The target was a DNA-binding protein, or possibly one domain of it, with the sequence: MTSTEENIIERYGALLTLPQVAELLHRSPEGLRVTLTRDNDVSRKLLPARIKIGRRVLFKTAAVARLFAE

The starting binder was a nanobody, numbered sequentially along its chain: QVQLQESGGGLVQAGGSLRLSCAAAGRTSGIIGIGWFRQAPGKEREFVGTMLLGLGLTYYADSVKGRFIISRDNAKNTVYLQMNSLKPEDTAVYYCAARELNGRALIEYKYWGQGTQVTVSS

Modelled complex:
């Protein structure tokens, strides 16, 4: 695991909210929400990281952090 | 600390193309993204596009989507902004900036270049 991936997990913990994913990807939460409803390169990488816990929709931080792996 | 320097600006006719470069020097560990911004006279600086370092995922403002392409060289110390189908409204000073994640601290666009002028004539 790279230092960047470690820092992302340190900053956000094990799970991210949609606004936190949007912060990390430098886009608005609403823009990201729309992106995730469509079939594209971003949604294909993020949807496997998405989970529901009760009524909350969250993202596995380790999976999102892999977008920054070189 | 990282130091950023833009180059490649100039005068170009409408419909033309121009490629800007953003060279990074110094300490680049912790840089997670390079963004491009622009500022026209009398206007606020506006976001143009960004590249997440790593897998190279890009994101663009609607006003430039489909016309501008961000790419990175193999040495990974230069990010480019390819500007195609230029319009007079693209006239601005263009800046590159770096996002840093240092431990827990995410600093949006902490480091900025000095800017390069792009002028698109009709």
């Amino acid at each position: 695991m790279t230092s960047t991936e470690e820092n992302i997990i340190e900053r956000y913990g094990a799970l991210l909210t949609l606004p936190q994913v949007a912060e990390l990807l430098h886009r608005s939460p609403e823009g990201l929400r729309v992106t995730l409803t469509r079939d594209n390169d971003v949604s294909r990488k993020l949807l496997p990281a998405r989970i529901k816990i009760g009524r909350r929709v969250l993202f596995k931080t380790a999976a999102v952090a892999r977008l920054f792996a070189e | 600390q990282v130091q950023l320097q833009e180059s490649g600006g100039g005068l170009v006719q409408a419909g033309g193309s121009l490629r800007l470069s953003c060279a990074a020097a110094g300490r680049t560990s912790g840089i997670i993204g390079i963004g491009w911004f622009r500022q026209a006279p009398g206007k606020e600086r506006e976001f143009v596009g960004t590249m997440l370092l790593g897998l190279g995922l890009t994101y663009y403002a609607d006003s430039v989507k489909g016309r501008f392409i961000i790419s990175r060289d193999n040495a990974k110390n230069t990010v480019y902004l390819q500007m195609n189908s230029l319009k007079p409204e693209d006239t601005a000073v263009y800046y590159c900036a770096a996002r840093e994640l240092n431990g827990r601290a995410l600093i949006e666009y902490k480091y900025w270049g000095q800017g390069t002028q792009v002028t698109v004539s009709s």

All structures and outcomes described here were computed, not measured by experiment.

In the first round, the predicted affinity of L101I was classed as severely compromised. Leu101, in the binder's CDR3, had rested against Asn7 and Ile8 on a target helix, whereas the variant could not be placed reliably on the target. Isoleucine is equally hydrophobic but branches closer to the backbone, a shape that this version of the binder perhaps could not accommodate. The starting design remained the running best.

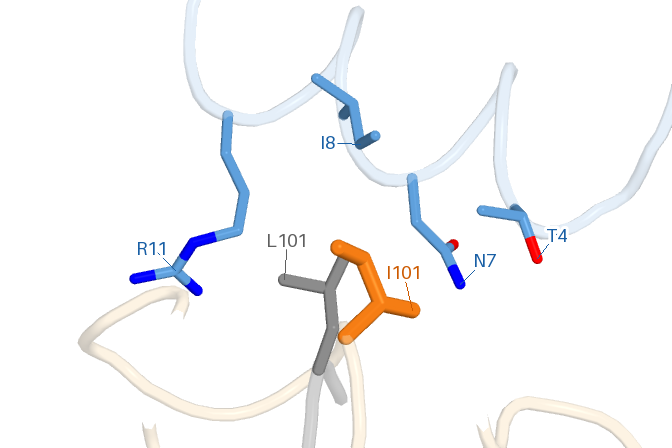
L101I beside target Asn7, Ile8 and Arg11, with the old side chain in gray, the new one in orange and target residues in blue. The close-ups each come from a single predicted structure, whose polar contacts are dashed; only those that persist from model to model count as bonds in the text.

On the second round's prediction, L57H would make binding much weaker. Leu57 in CDR2 had made a hydrophobic contact with the target's Leu67, and no credible binding mode emerged with histidine. A flat, polar imidazole was plausibly a poor partner for that aliphatic surface.

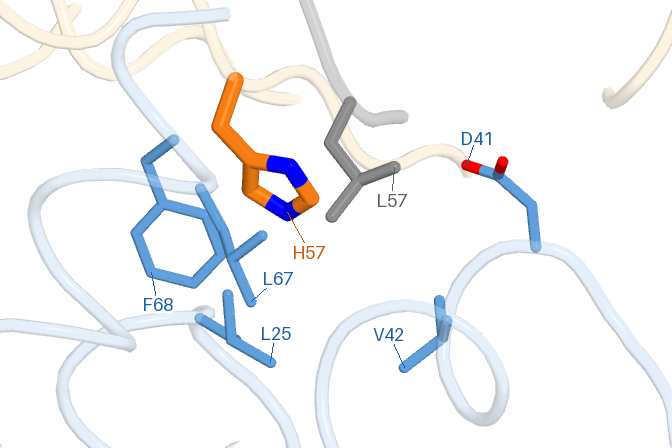
L57H with target Leu25, Val42, Leu67 and Phe68.

The bottom line on Y109F, in round three, was far poorer predicted binding. Tyr109 in CDR3 had both lain against the target's His26 and hydrogen-bonded to it. Phenylalanine retains the ring but lacks the hydroxyl, so this design may have depended on the hydrogen bond, although the variant's complex was too uncertain to confirm it.

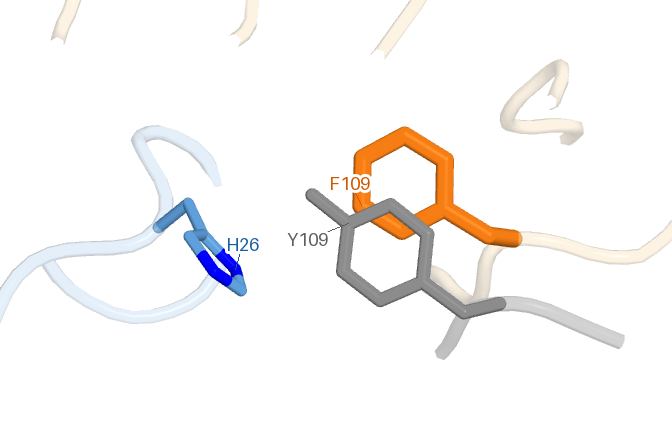
Y109F next to target His26.

Round four examined Y59S, and the predicted call was reduced binding. The ring of Tyr59 in CDR2 had leaned on Arg27 in a target loop, while serine only grazed that residue and the adjacent His26. The binder's Thr58 gained a backbone hydrogen bond to Arg27, which apparently did not replace the broad contact an aromatic ring offers an arginine.

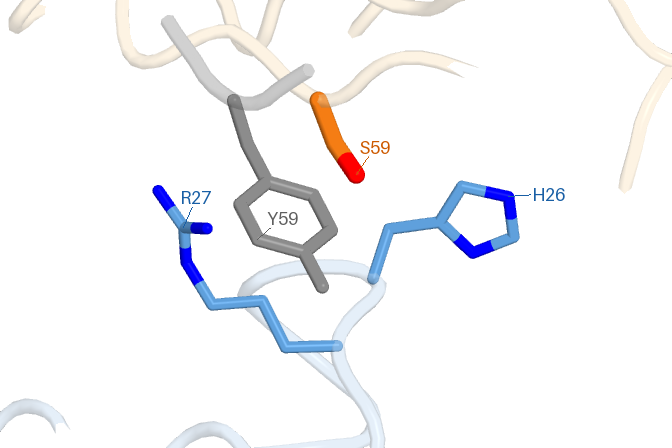
Y59S with target His26 and Arg27.

It was through I32V that the binder was modified in round five, and its predicted affinity fell steeply. Ile32 in CDR1 had packed against the target's Phe68; with valine, the binder found no dependable orientation. Valine is shorter by just one carbon, which suggested that reach toward the aromatic ring mattered.

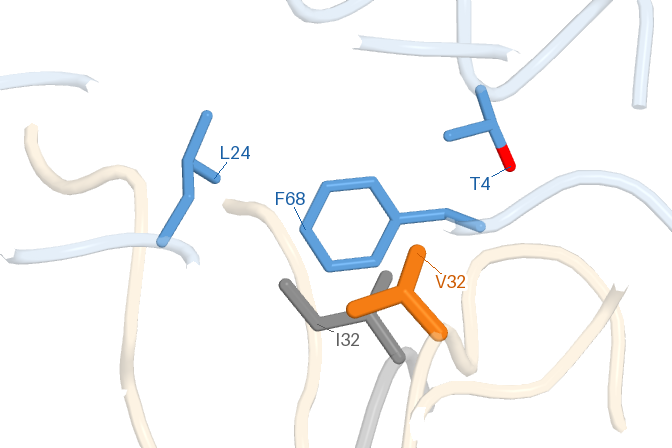
I32V with target Thr4, Leu24 and Phe68.

In round six, G103F within CDR3 was predicted to disfavor binding strongly. Gly103 had only brushed the target's Asn7 and Glu10, and the variant gave no trustworthy complex. A bulky ring may have crowded the target helix, or the loop may have needed glycine's backbone freedom. The starting design was still the running best.

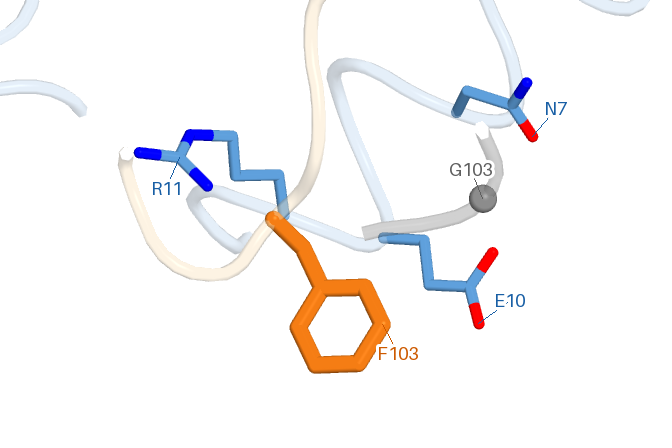
G103F overlaid on the earlier design's pose, with target Asn7, Glu10 and Arg11.

In round seven, the predicted affinity of L52I+L101I+N102R+Y109F was classed as greatly improved, and this design became the running best. In CDR2, Ile52 kept leucine's contacts with the target's Leu25 and Phe68. In CDR3, Ile101 reached target Arg11 as well as Asn7 and Ile8, Arg102 had no stable partner where asparagine had skimmed Asn7, and Phe109 lay against target His26 without the former hydrogen bond.

The loop's hold on target Arg11 also shifted. The backbones of the binder's Gly103 and Ala105 now hydrogen-bonded to it and Ile107 packed against it, while Arg104 gave up its backbone bond and its packing on target Glu10 and Arg11. This round alone could credit no single swap. Notably, L101I and Y109F had each been very damaging alone, so their effects depended on the surrounding sequence.

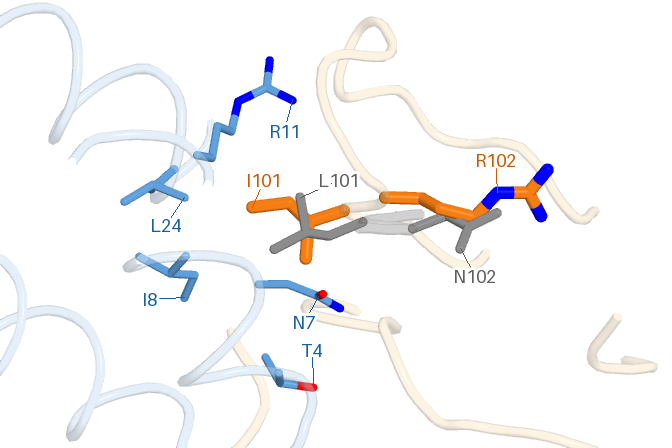
L101I and N102R with target Asn7, Ile8 and Arg11.

On the prediction for round eight, F109E would make binding much weaker than in the new running best. Phe109 had covered the target's His26, and the glutamate variant could not be positioned with confidence. Since both tyrosine and phenylalanine had supported this contact, it probably called for a ring that a flexible, charged side chain could not mimic.

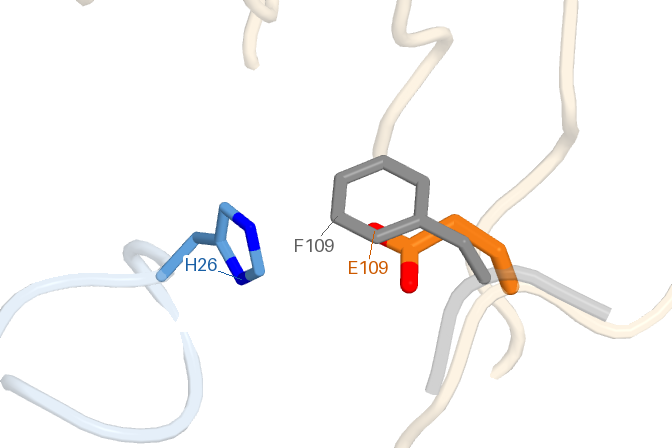
F109E next to target His26.

The bottom line on I31Q+I32W+R99F+R104Y, in round nine, was far poorer predicted binding. The binder's Ile31 and Arg104 had been marginal contacts, but Ile32 had met target Phe68, and Arg99 in CDR3 had hydrogen-bonded to the backbone of target Glu23 and Leu24. A phenylalanine side chain cannot make those bonds, and tryptophan may have been too large, but no reliable complex emerged and the four effects could not be separated.

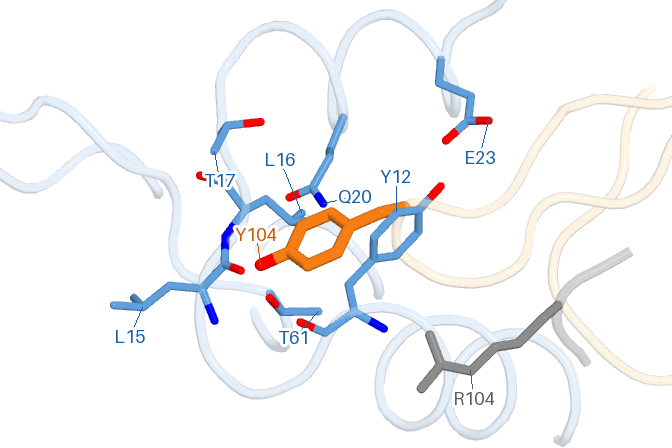
R104Y overlaid on the earlier design's pose, with target residues including Tyr12, Leu15, Gln20 and Glu23.

Round ten examined L57I, and the predicted call was enhanced binding. Leu57 had by then been lying against the target's Val42 and Lys45, whereas isoleucine kept only Val42. The gains appeared nearby in CDR2: Gly54 formed a backbone hydrogen bond to target Glu70, and Leu55 exchanged its packing on Lys45 for a backbone hydrogen bond while also reaching target Phe68. The β-branched side chain may have helped seat the loop, and the swap was carried into the running best.

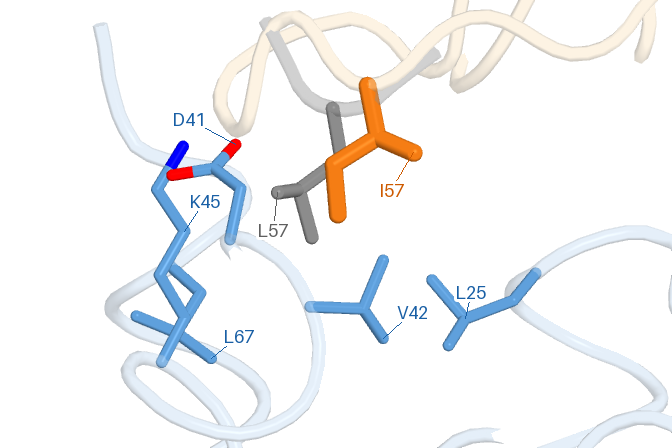
L57I with target Val42, Lys45 and Leu67.

It was through T50I+L55Y+G103L+F109N that the binder was modified in round eleven, and its computed affinity fell sharply. Ile50, like threonine, made only glancing contact. Tyr55 kept the backbone pairing with target Leu67 but lost the bond to Lys45 and the contact with Phe68. Leu103 packed against target Glu10 and Arg11 without glycine's hydrogen bond, and Asn109 scarcely reached target His26. Further hydrogen bonds were lost at the binder's Gly30, Gly54 and Arg99, and new packing elsewhere apparently did not compensate.

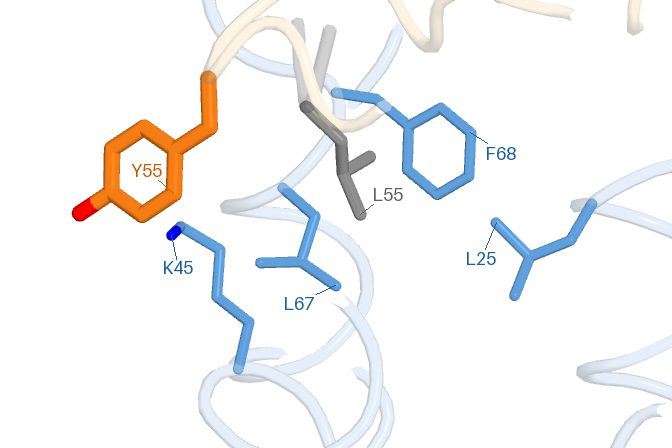
L55Y with target Leu25, Lys45, Leu67 and Phe68.

In round twelve, I52L within CDR2 was predicted to disfavor binding strongly. Both isomers touched the target's Leu25 and Phe68, so the direct contacts did not explain the difference. With leucine, however, the binder's Gly30, Gly54 and Leu55 lost their backbone bonds to target Thr4, Glu70 and Lys45, while CDR3 gained bonds to target Asn7, hinting at a shift in how the binder sat. This reversion isolated one swap from round seven and showed that Ile52 mattered to the running best.

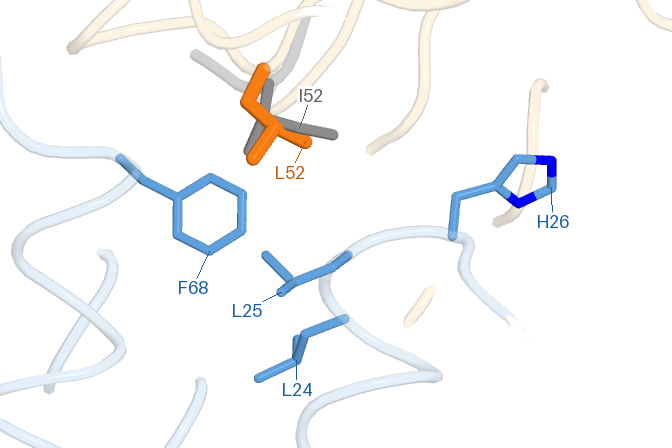
I52L with target Leu24, Leu25, His26 and Phe68.

In round thirteen, the predicted affinity of R99L was classed as severely compromised. Arg99 had lain along the target's His26 while bonding to the backbone of Glu23 and Leu24, and the variant had no convincing bound arrangement. Carbonyls near the end of a helix suit a long, positively charged hydrogen-bond donor, a role leucine presumably left unfilled.

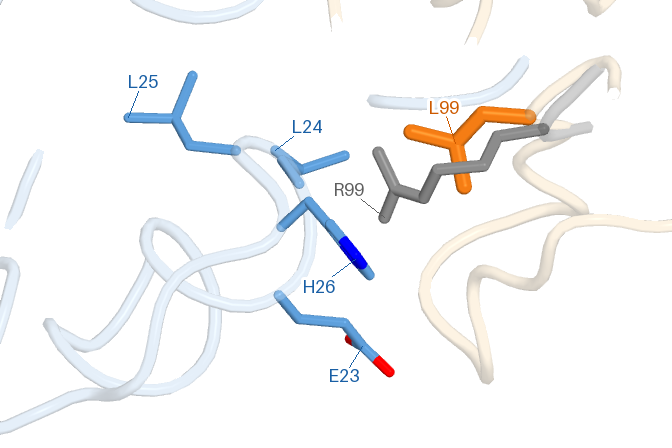
R99L overlaid on the earlier design's pose, with target Glu23, Leu24, Leu25 and His26.

On the prediction for round fourteen, I52R would make binding much weaker. Ile52 had sat against the hydrophobic patch formed by target Leu25 and Phe68, and arginine left the binder's placement unresolved. Burying a long, charged side chain there was probably too costly at a position sensitive even to the choice between isomers.

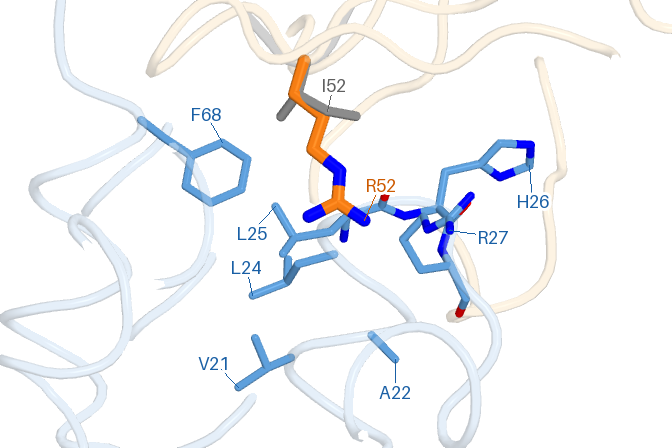
I52R overlaid on the earlier design's pose, with target residues including Leu25, His26, Arg27 and Phe68.

The bottom line on L53H+L55Y+R99K+G103V, in round fifteen, was poorer predicted binding. His53 stayed as peripheral as leucine had been, and Tyr55 again lacked the bond to target Lys45 and the contact with Phe68. Lys99 still bonded to the backbone of target Glu23 but traded Leu24 for a bond to His26. Val103 kept the backbone bond to target Arg11 and added contact with Glu10. Lysine thus seemed a partial substitute for arginine, although the decline could not be assigned to any one swap.

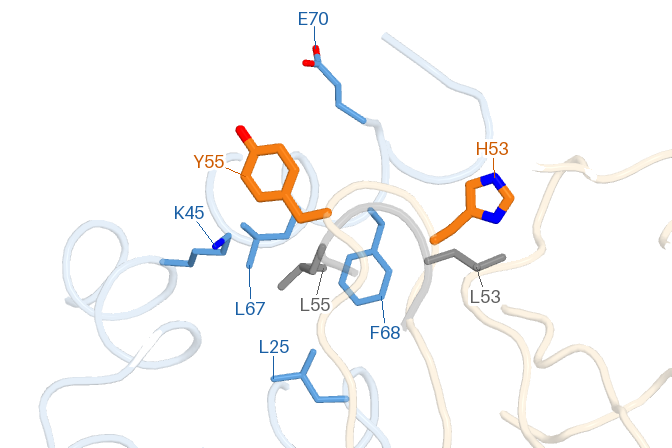
L55Y and L53H with target Lys45, Leu67, Phe68 and Glu70.

Round sixteen examined I32F, and the predicted call was reduced binding. The larger CDR1 side chain retained target Phe68 and added Leu24, yet the backbone bonds from the binder's Gly30, Gly54 and Leu55 to target Thr4, Glu70 and Lys45 disappeared. Extra packing seemed to come at the expense of overall fit. Together with the valine result, this suggested a narrow size preference at position 32.

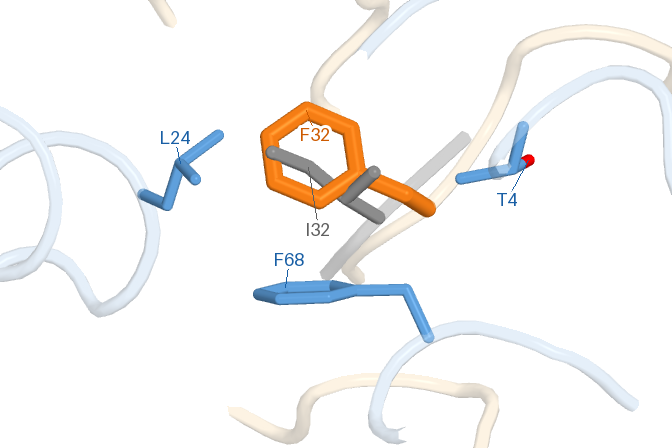
I32F with target Thr4, Leu24 and Phe68.

It was through G30Y+T50Q+I57L+R99N that the binder was modified in round seventeen, and its expected affinity fell steeply. Thr50 had hardly engaged the target, but Gly30 had bonded to target Thr4, Ile57 had rested on Val42, and Arg99 had held the backbone of Glu23 and Leu24. The variant's binding mode was uncertain. Undoing L57I and shortening the donor at position 99 were both plausible contributors.

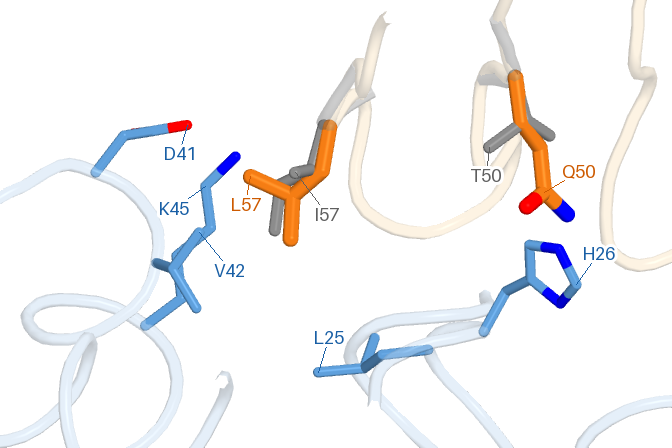
I57L and T50Q overlaid on the earlier design's pose, with target Leu25, His26, Val42 and Lys45.

In round eighteen, R104E within CDR3 was predicted to disfavor binding strongly. In the running best, Arg104 hydrogen-bonded to the backbone of the target's Arg11, and no well-defined complex was obtained with glutamate. A carboxylate cannot donate that bond and may also have been repelled by target Glu10.

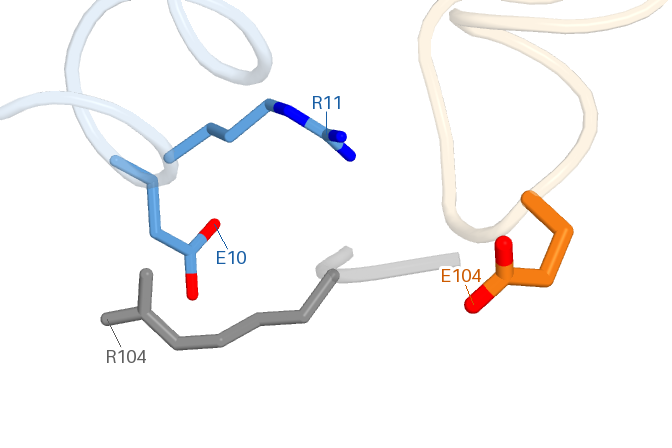
R104E overlaid on the earlier design's pose, with target Glu10 and Arg11.

In round nineteen, the predicted affinity of I31L was classed as essentially unaltered. Either side chain at this CDR1 position only skimmed the target's Thr4, consistent with a tolerant site on the rim of the interface. A new backbone bond from the binder's Ile101 to target Asn7 brought no evident benefit, and the swap was not kept.

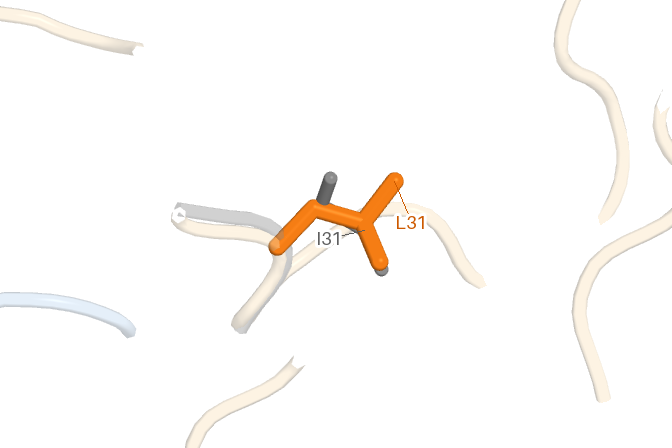
I31L, with no target residue near enough to be drawn.

The best design overall was the one from round ten, which carried L52I+L57I+L101I+N102R+Y109F. It was predicted to bind far better than the starting nanobody, although its interface was modelled with only moderate confidence. Its sequence was: QVQLQESGGGLVQAGGSLRLSCAAAGRTSGIIGIGWFRQAPGKEREFVGTMILGLGITYYADSVKGRFIISRDNAKNTVYLQMNSLKPEDTAVYYCAAREIRGRALIEFKYWGQGTQVTVSS

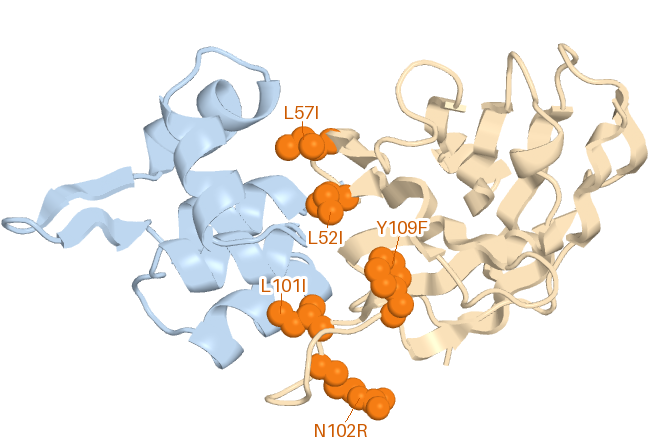
The whole final complex, with the target in pale blue, the binder in pale orange and side chains that differ from the start as orange spheres.

Taken together, the predictions favored precisely shaped aliphatic side chains against the target's Leu25, Val42, Leu67 and Phe68. Isoleucine was the preferred residue among those tried at binder positions 32, 52 and 57, and Leu55 supplied both packing and backbone pairing with Leu67. Around this core, the binder's Gly30 and Gly54 made backbone hydrogen bonds, and its framework Arg72, never varied, formed a salt bridge with target Glu70.

Along the target's Glu23 to Arg27, the predictions favored arginine at binder position 99 as a donor to the backbone, with aromatic rings at 109 and 59 to meet His26 and Arg27. At the helix bearing target Arg11, they favored a CDR3 that packed through Ile101 and Ile107 and hydrogen-bonded through Gly103, Arg104 and Ala105, with the caveat that Ile101 and Phe109 succeeded only as part of a combined swap. They disfavored polar or charged residues on the hydrophobic patch, glutamate at 104 or 109, a bulky ring at 103, a smaller or larger residue at 32, and added packing that cost backbone hydrogen bonds.